Mutations in a nanobody designed against RsfS

Our target is the bacterial ribosomal silencing factor RsfS: MTEEDAYKTARQVVEYALTKKAQDIWLMHIGHLSSIADYFVICQGDSEVQVRAIADAIVDGMQDEGVQVWHREGYDYLHWVLLDYVDVVVHVFHKDTRPFYGLERLWGDAEKEIFSE

Our starting nanobody, numbered sequentially rather than by an antibody scheme, is: QVQLQESGGGLVQPGSSLRLSCAASGFSFYHFNMHWVRQAPGKGPEWVSIIENYFGDTNYATSVKGRFSISRDNPSKTLYLQMNSLRPEDSAVYYCAREPLFDFVDYEKGEFPYRGQGTQVTVSS

The two are predicted to dock like this:
């Protein structure tokens, strides 16, 4: 996947997250800082039910685009759901859990785009 | 499915060195903090070391600090423990362990839900 294709994938993820009213969506360009991925998409829901809905909307929507998730984890507790699309990694947090892990601060040198509402 | 396979243990004399390896598969290795824990016969599990995800900050139990070095290689999905100046007290089964994505982990108790089958290290005169 090219970096341009990874950006397109990340923007598609943002679009699907918004359909379930994911909040404080950060699209972060990791690829200049690390080889682990090109982009992170970090967002949150207000409840476990909403976290599940956001994660499902992303997985189902990306599958309709022909893009399969490589690894998914966190569905047991729905406080941190990780969806790994290889070049794009999605983090869906419960609002109470997101500040504890602080991924945005950890990757604070990354270029970012922020989406609200 | 999370899979962790330890190797590199053996029978050695005091003062020797060993390097343990842990092959990981079935998960996004580089996103998780990784640990070594050990368990000697008749004792509970003992936490040995952590290496954090992403930037690789490390910490060690006081009993091994200065003698053991944890490292990871994210492209090969492999965790390492370099053990120097081995003592009889270091004899144990050594386990590679992964933190859960979310949940409390009491490092002092050495109890982790994701660990391999272990590799035996025996240090005897």
């Amino acid at each position: 996947m090219t970096e341009e294709d990874a950006y397109k994938t990340a923007r598609q993820v943002v679009e699907y997250a918004l359909t379930k009213k994911a909040q404080d969506i950060w699209l972060m360009h990791i690829g200049h800082l690390s080889s682990i991925a090109d982009y992170f998409v970090i967002c949150q829901g207000d409840s476990e039910v909403q976290v599940r809905a956001i994660a499902d909307a992303i997985v189902d929507g990306m599958q309709d685009e022909g893009v399969q998730v490589w690894h998914r984890e966190g569905y047991d507790y729905l406080h941190w759901v990780l969806l790994d699309y290889v070049d794009v990694v999605v983090h869906v947090f419960h609002k109470d859990t997101r500040p504890f892990y602080g991924l945005e601060r950890l990757w604070g040198d990354a270029e970012k785009e922020i989406f609200s509402e | 499915q999370v899979q962790l396979q330890e190797s590199g243990g053996g029978l050695v004399q005091p003062g020797s060195s060993l390097r343990l390896s842990c092959a990981a598969s079935g998960f996004s290795f580089y996103h998780f903090n990784m640990h070594w824990v050990r368990q000697a016969p008749g004792k509970g599990p003992e936490w040995v070391s952590i290496i954090e995800n992403y930037f690789g900050d490390t910490n060690y139990a006081t009993s091994v600090k200065g003698r053991f070095s944890i490292s990871r290689d994210n492209p090969s999905k492999t965790l390492y423990l370099q053990m120097n100046s081995l003592r009889p007290e270091d004899s144990a089964v050594y386990y590679c362990a992964r933190e859960p994505l979310f949940d409390f982990v009491d490092y002092e108790k050495g109890e982790f839900p994701y660990r391999g089958q272990g590799t035996q290290v025996t240090v005897s005169s």

The structures we will discuss are computer predictions, and each effect is computed from the modelled interface rather than measured.

Variant 1. We begin with His31Leu in CDR1, where the histidine lies against Phe40, Leu82 and Val89 on the target's strands. The mutation is predicted to be strongly deleterious. The nanobody can no longer be placed reliably on RsfS, so we have no new contacts to explain why. The starting design remains the parent, our name for the best design so far.

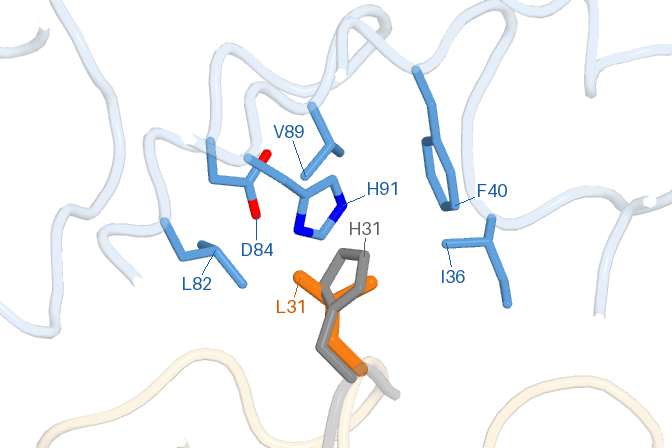
His31Leu near target Phe40, Leu82 and Val89, with the old side chain in gray, the new one in orange and target residues in blue. Each close-up shows one of several predicted models, with close polar atoms joined by dashes; the description keeps to bonds found in a majority of the models.

Variant 2. Next we pair Tyr30Arg in CDR1 with Phe102Gly in CDR3. Tyr30 touches target Ile36 and hydrogen-bonds to target Asp84, while Phe102 meets the target's Tyr77, His79, Thr97 and Tyr101. Predicted binding is stronger, and this becomes the parent. Arg30 still touches Ile36, forms a salt bridge with Asp84, and hydrogen-bonds to the backbone of target Ile36 and Val86. Gly102 only grazes the ring's former neighbors. Arginine's charged tip can engage a carboxylate and backbone carbonyls at once, which plausibly explains the gain, though we cannot separate the two mutations.

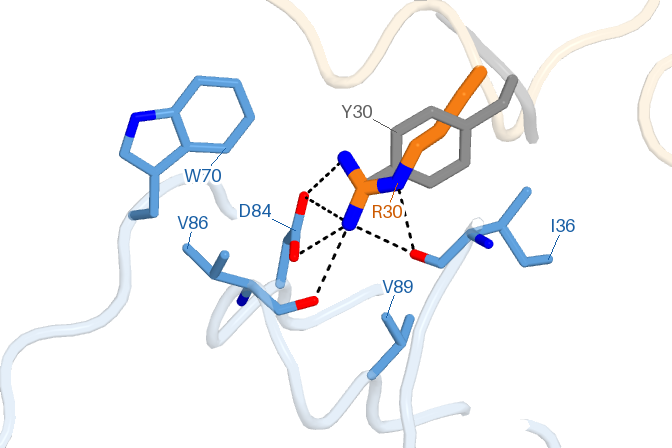
Tyr30Arg with target Ile36, Asp84 and Val86.

Variant 3. Asp103Ile changes a CDR3 residue that rests against Tyr77, in a loop of the target. This is expected to help, and we carry it forward. Ile103 has the same partner, so the likely difference is chemical: a hydrocarbon side chain suits an aromatic ring better than a carboxylate, which is costly to shield from water.

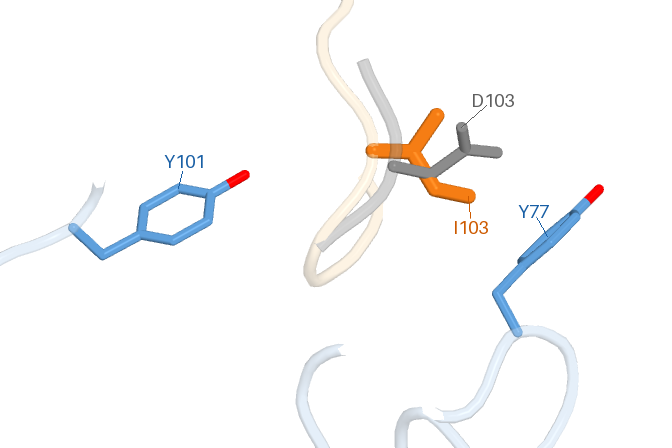
Asp103Ile with target Tyr77 and Tyr101.

Variant 4. Now consider Tyr54Met in CDR2 with Tyr114Lys in CDR3. Tyr54 sits in a hydrophobic patch formed by target Ile36, Phe40, Leu106 and Trp107, whereas Tyr114 just brushes target Asp76. The result is a much poorer predicted binder, so the parent stays. Met54 keeps only Leu106 and Trp107, and Lys114 has no lasting contact. Elsewhere, binder His31 loses target Phe40, while binder Phe27 and Lys77 pick up target His71 and Trp70, respectively. Perhaps a flexible methionine cannot span the patch as the ring does and the nanobody shifts, although Tyr114Lys may contribute.

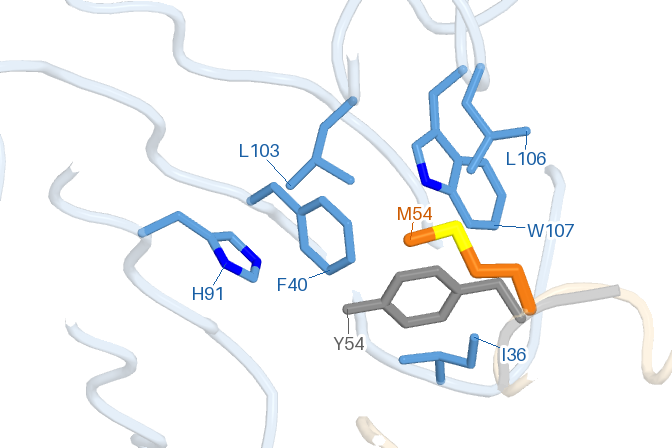
Tyr54Met with target Ile36, Phe40, Leu106 and Trp107.

Variant 5. Leu101Pro and Pro113Glu both fall in CDR3. Leu101 lies across the target's strand residues Glu73, Trp80 and Leu82, and Pro113 has no consistent partner. Together they are expected to reduce affinity sharply, and neither is kept. No dependable binding arrangement emerges. Because proline restricts the backbone, adding one and removing another may reshape the loop, besides costing it the leucine side chain.

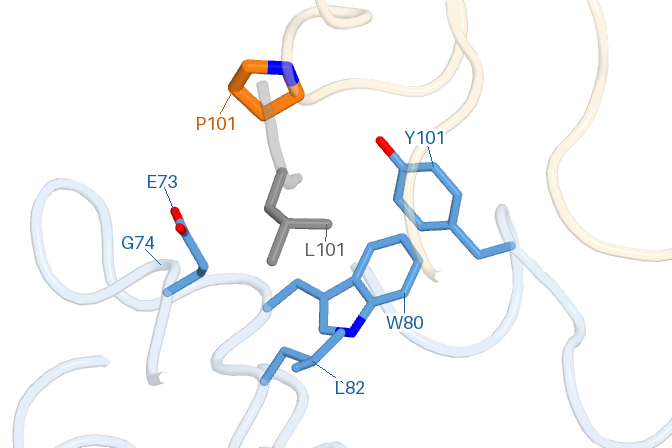
Leu101Pro, with the variant laid onto the parent's pose, near target Glu73, Trp80 and Leu82.

Variant 6. In CDR2 we make Tyr54Phe and Phe55Leu. Tyr54 contacts target Ile36, Phe40, Leu106 and Trp107, and Phe55 shares the helical residues Leu106 and Trp107. Predicted binding is far weaker, and we keep the parent. Phe54 retains the tyrosine's partners and adds target Leu103, while Leu55 loses Trp107. Losing the aromatic ring at 55 may matter, and so may losing the hydroxyl at 54, though no hydrogen bond to the target is seen for it.

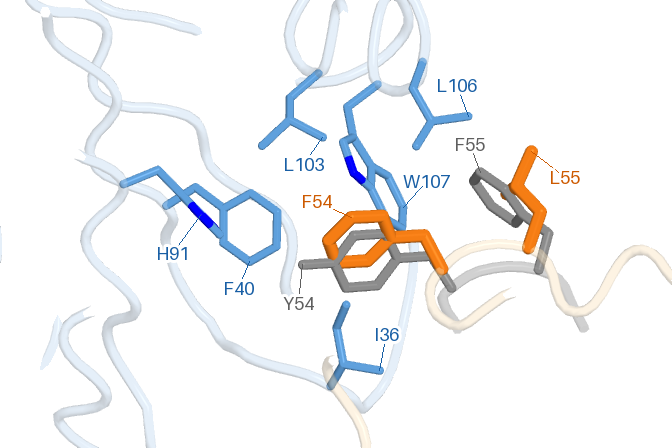
Tyr54Phe and Phe55Leu with target Ile36, Phe40, Leu103, Leu106 and Trp107.

Variant 7. Here Arg30Val accompanies Leu101Pro. Arg30 holds target Asp84 and the backbone of target Ile36 and Val86, and Leu101 covers target Glu73, Trp80 and Leu82. The pair is predicted to be deleterious and is set aside. Val30 touches only Ile36, and Pro101 meets target Gly74 and Trp80. Binder Phe32 also reaches Trp80, and the backbone of binder Gly102 gains a hydrogen bond to target Tyr101. These additions apparently do not repay the loss of arginine's polar bonds and leucine's reach.

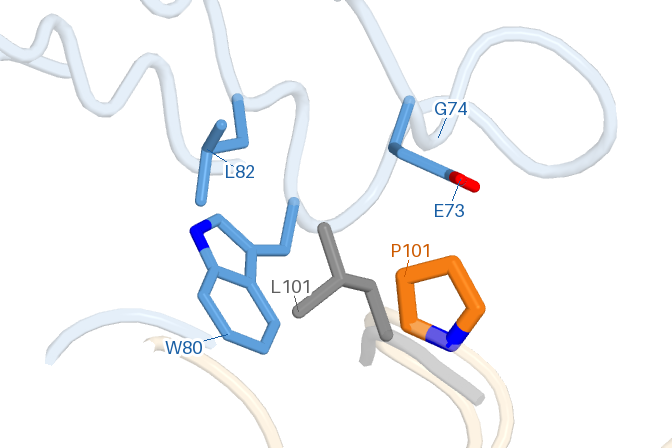
Leu101Pro with target Glu73, Gly74, Trp80 and Leu82.

Variant 8. Arg30Phe and His31Ile alter neighbors in CDR1. The arginine bonds to target Asp84 and nearby backbone, and the histidine contacts target Phe40, Leu82 and Val89. This combination is expected to hurt considerably, leaving the parent in place. Phe30 leans on target Ile36 and Phe40 without any polar bonds. Ile31 touches target Trp80 and Leu82, having left Phe40 and Val89. Nonpolar contact seems a poor substitute for the salt bridge, and isoleucine's branch close to the backbone may also fit badly.

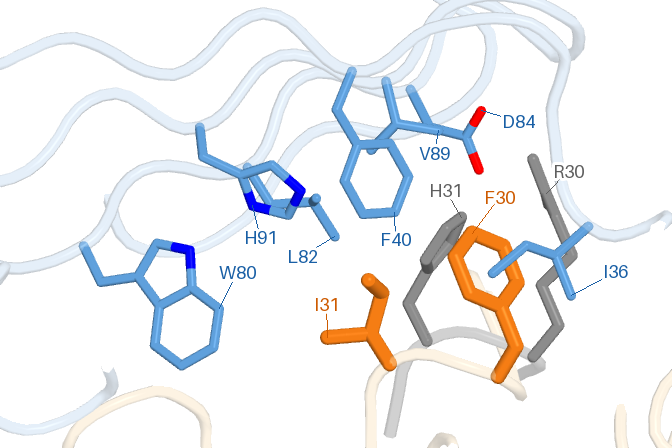
Arg30Phe and His31Ile with target Ile36, Phe40, Trp80, Leu82 and Asp84.

Variant 9. Ser28Tyr changes a CDR1 serine that sits against target Asp84 and hydrogen-bonds to it. We get a far poorer predicted binder and retain the serine. The variant's position on RsfS is uncertain, so we cannot read its contacts. Tyrosine also has a hydroxyl, but carries it at the end of a large ring, probably too far out for a site that serine fits closely.

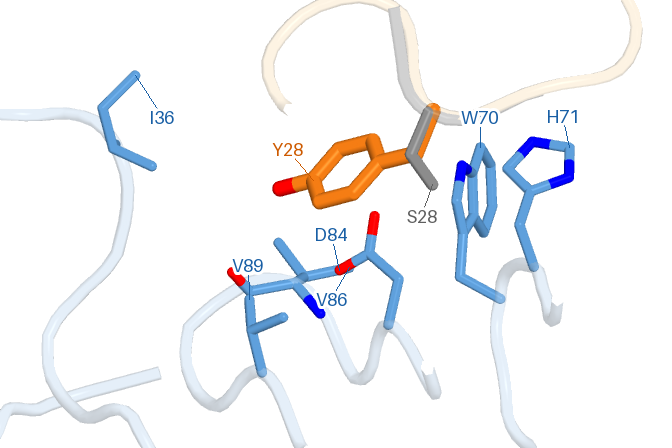
Ser28Tyr, with the variant laid onto the parent's pose, near target Trp70, His71 and Asp84.

Variant 10. Take Gly26Tyr together with Tyr54Ile. Gly26, in CDR1, makes glancing contact with target His71 and Glu73, while Tyr54 spans target Ile36, Phe40, Leu106 and Trp107. The predicted effect is strongly deleterious, and the parent is unchanged. Without a trustworthy model of the complex, we can only suggest causes: a bulky ring may not fit in place of glycine, or isoleucine may be too short to cover the tyrosine's patch.

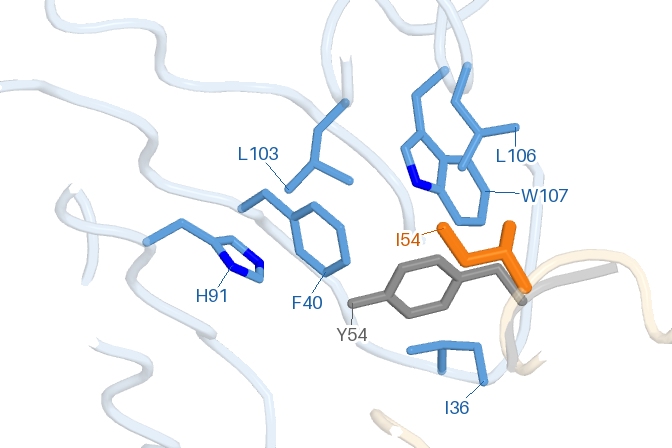
Tyr54Ile, with the variant laid onto the parent's pose, near target Ile36, Phe40, Leu106 and Trp107.

Variant 11. We now combine His31Leu with Lys109Thr in CDR3. His31 lies against target Phe40, Leu82 and Val89, and Lys109 makes no persistent contact. The pair is expected to enhance affinity, and both mutations enter the parent. Leu31 contacts target Leu82, Asp84 and Val89, while Thr109 finds no regular partner. Leucine is a reasonable match for this largely nonpolar surface, yet the same mutation is predicted to be strongly deleterious in variant 1. Its effect probably depends on context, perhaps on having Arg30 next door, but Thr109 and the earlier CDR3 mutations could also be responsible.

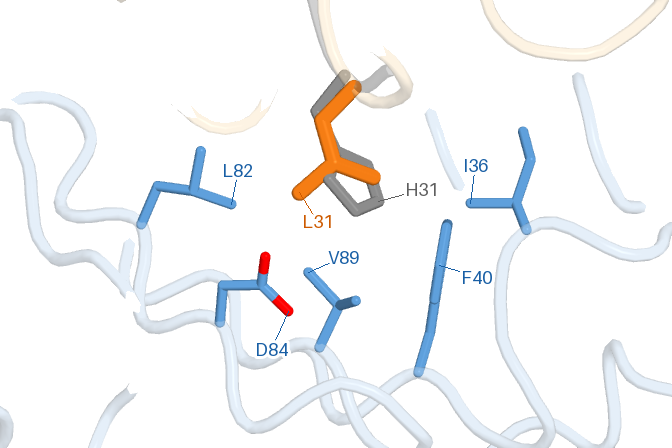
His31Leu with target Phe40, Leu82, Asp84 and Val89.

Variant 12. Phe55Leu comes with Ile103Glu. Phe55 rests on target Leu106 and Trp107, and Ile103 on target Tyr77. Predicted binding is weaker, so we keep neither. Both new residues retain the same partners, and contacts alone do not explain the result. A carboxylate beside Tyr77 is plausibly unfavorable, as variant 3 suggests, and leucine may offer Trp107 less surface than phenylalanine does.

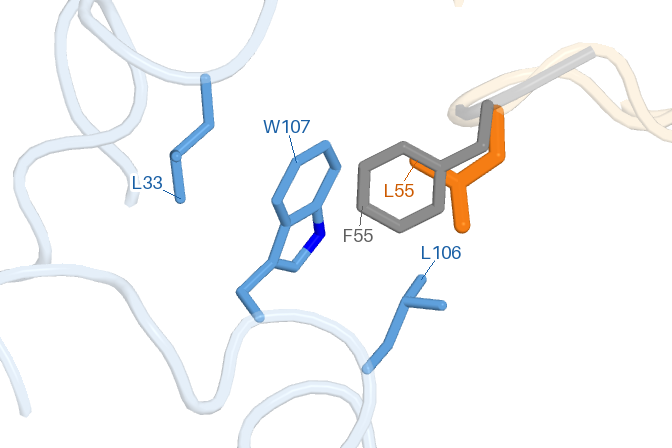
Phe55Leu with target Leu33, Leu106 and Trp107.

Variant 13. Phe27Val and Leu31Lys are both in CDR1. Phe27 only skims target His71 and Glu73, while Leu31 sits among target Leu82, Asp84 and Val89. These mutations are expected to reduce affinity greatly and are dropped. The modelled complex is too uncertain to show new contacts. Burying lysine's charge beside Leu82 and Val89 may be costly even with Asp84 nearby, and Phe27 may be needed to support the shape of its own loop.

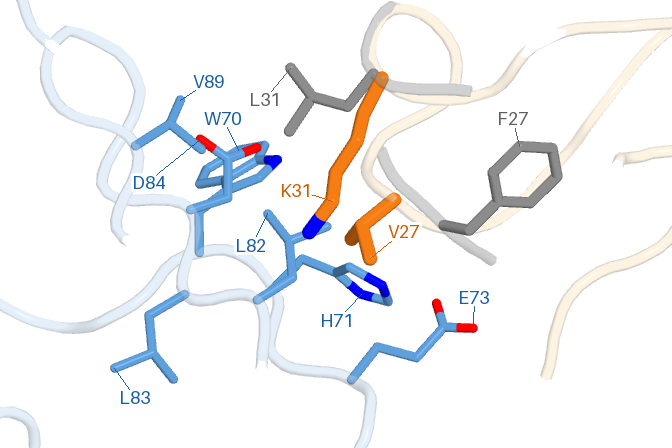
Leu31Lys and Phe27Val, with the variant laid onto the parent's pose, near target His71, Glu73, Leu82, Asp84 and Val89.

Variant 14. Arg30Tyr is paired with Phe104Ser in CDR3. Arg30 forms its salt bridge to target Asp84 and its hydrogen bonds to the backbone of target Ile36 and Val86. Phe104 lightly touches target Phe100 and Tyr101. This is a much poorer predicted binder, and the parent stands. Tyr30 contacts Ile36 and hydrogen-bonds to Asp84, but the salt bridge and backbone bonds are gone, and Ser104 merely brushes Tyr101. That fits a preference for arginine at 30, although losing the ring at 104 may share the blame.

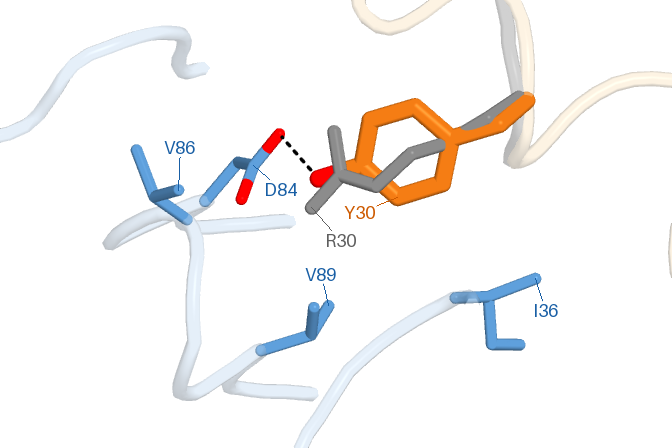
Arg30Tyr with target Ile36, Asp84 and Val86.

Variant 15. Val105Gly changes a CDR3 residue with no sustained contact with RsfS. The mutation is expected to hurt, so valine stays. Gly105 has no stable partner either, and binder Phe104 now settles against target Tyr101. The contacts do not account for the loss; one possibility is that glycine makes the loop too flexible.

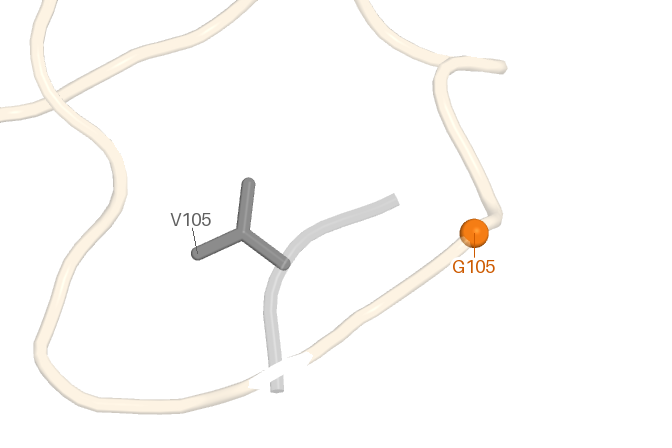
Val105Gly, with the parent laid onto the variant's pose and no target residue close enough to be drawn.

The best design overall is variant 11, which carries Tyr30Arg, His31Leu, Phe102Gly, Asp103Ile and Lys109Thr. It is a far better predicted binder than the starting nanobody, and its interface is modelled with confidence.

Its sequence is: QVQLQESGGGLVQPGSSLRLSCAASGFSFRLFNMHWVRQAPGKGPEWVSIIENYFGDTNYATSVKGRFSISRDNPSKTLYLQMNSLRPEDSAVYYCAREPLGIFVDYETGEFPYRGQGTQVTVSS

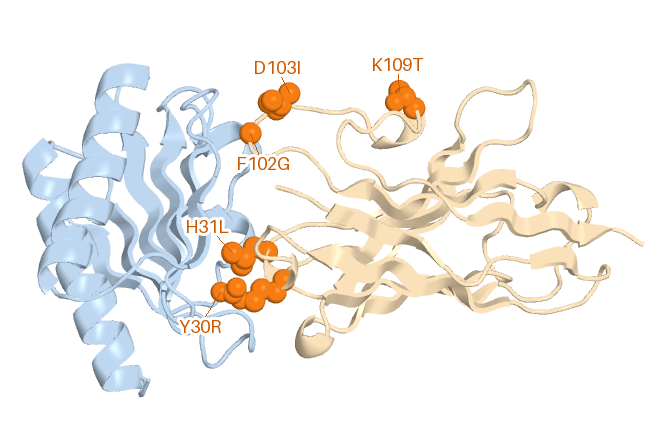
The whole final complex, with RsfS in pale blue, the nanobody in pale orange and the side chains that differ from the start as orange spheres.

So what does RsfS want from a binder? The predictions favor polar bonds around target Asp84, with hydrophobic contact alongside. In CDR1, that means a small hydrogen-bonding serine at 28 and an arginine at 30 that reaches both Asp84 and the target's loop backbone. Leucine at binder position 31 suits target Leu82 and Val89, though it is favored only in company with the other retained mutations.

In CDR2, the predictions favor aromatic residues, specifically Tyr54 and Phe55, over the patch formed by target Ile36, Phe40, Leu106 and Trp107. In CDR3, they favor Leu101 against target Trp80 and Leu82, and a nonpolar residue at 103 against target Tyr77. Binder Arg98 forms a salt bridge with target Glu73, and binder Phe32 touches target Leu82, but no variant tests either.

The predictions argue against bulk at binder position 28, an acidic residue at 103 and glycine at 105. More tentatively, because the evidence comes from paired mutations, they also disfavor an uncharged residue at 30, lysine at 31, proline at 101 and the loss of either aromatic ring at 54 or 55.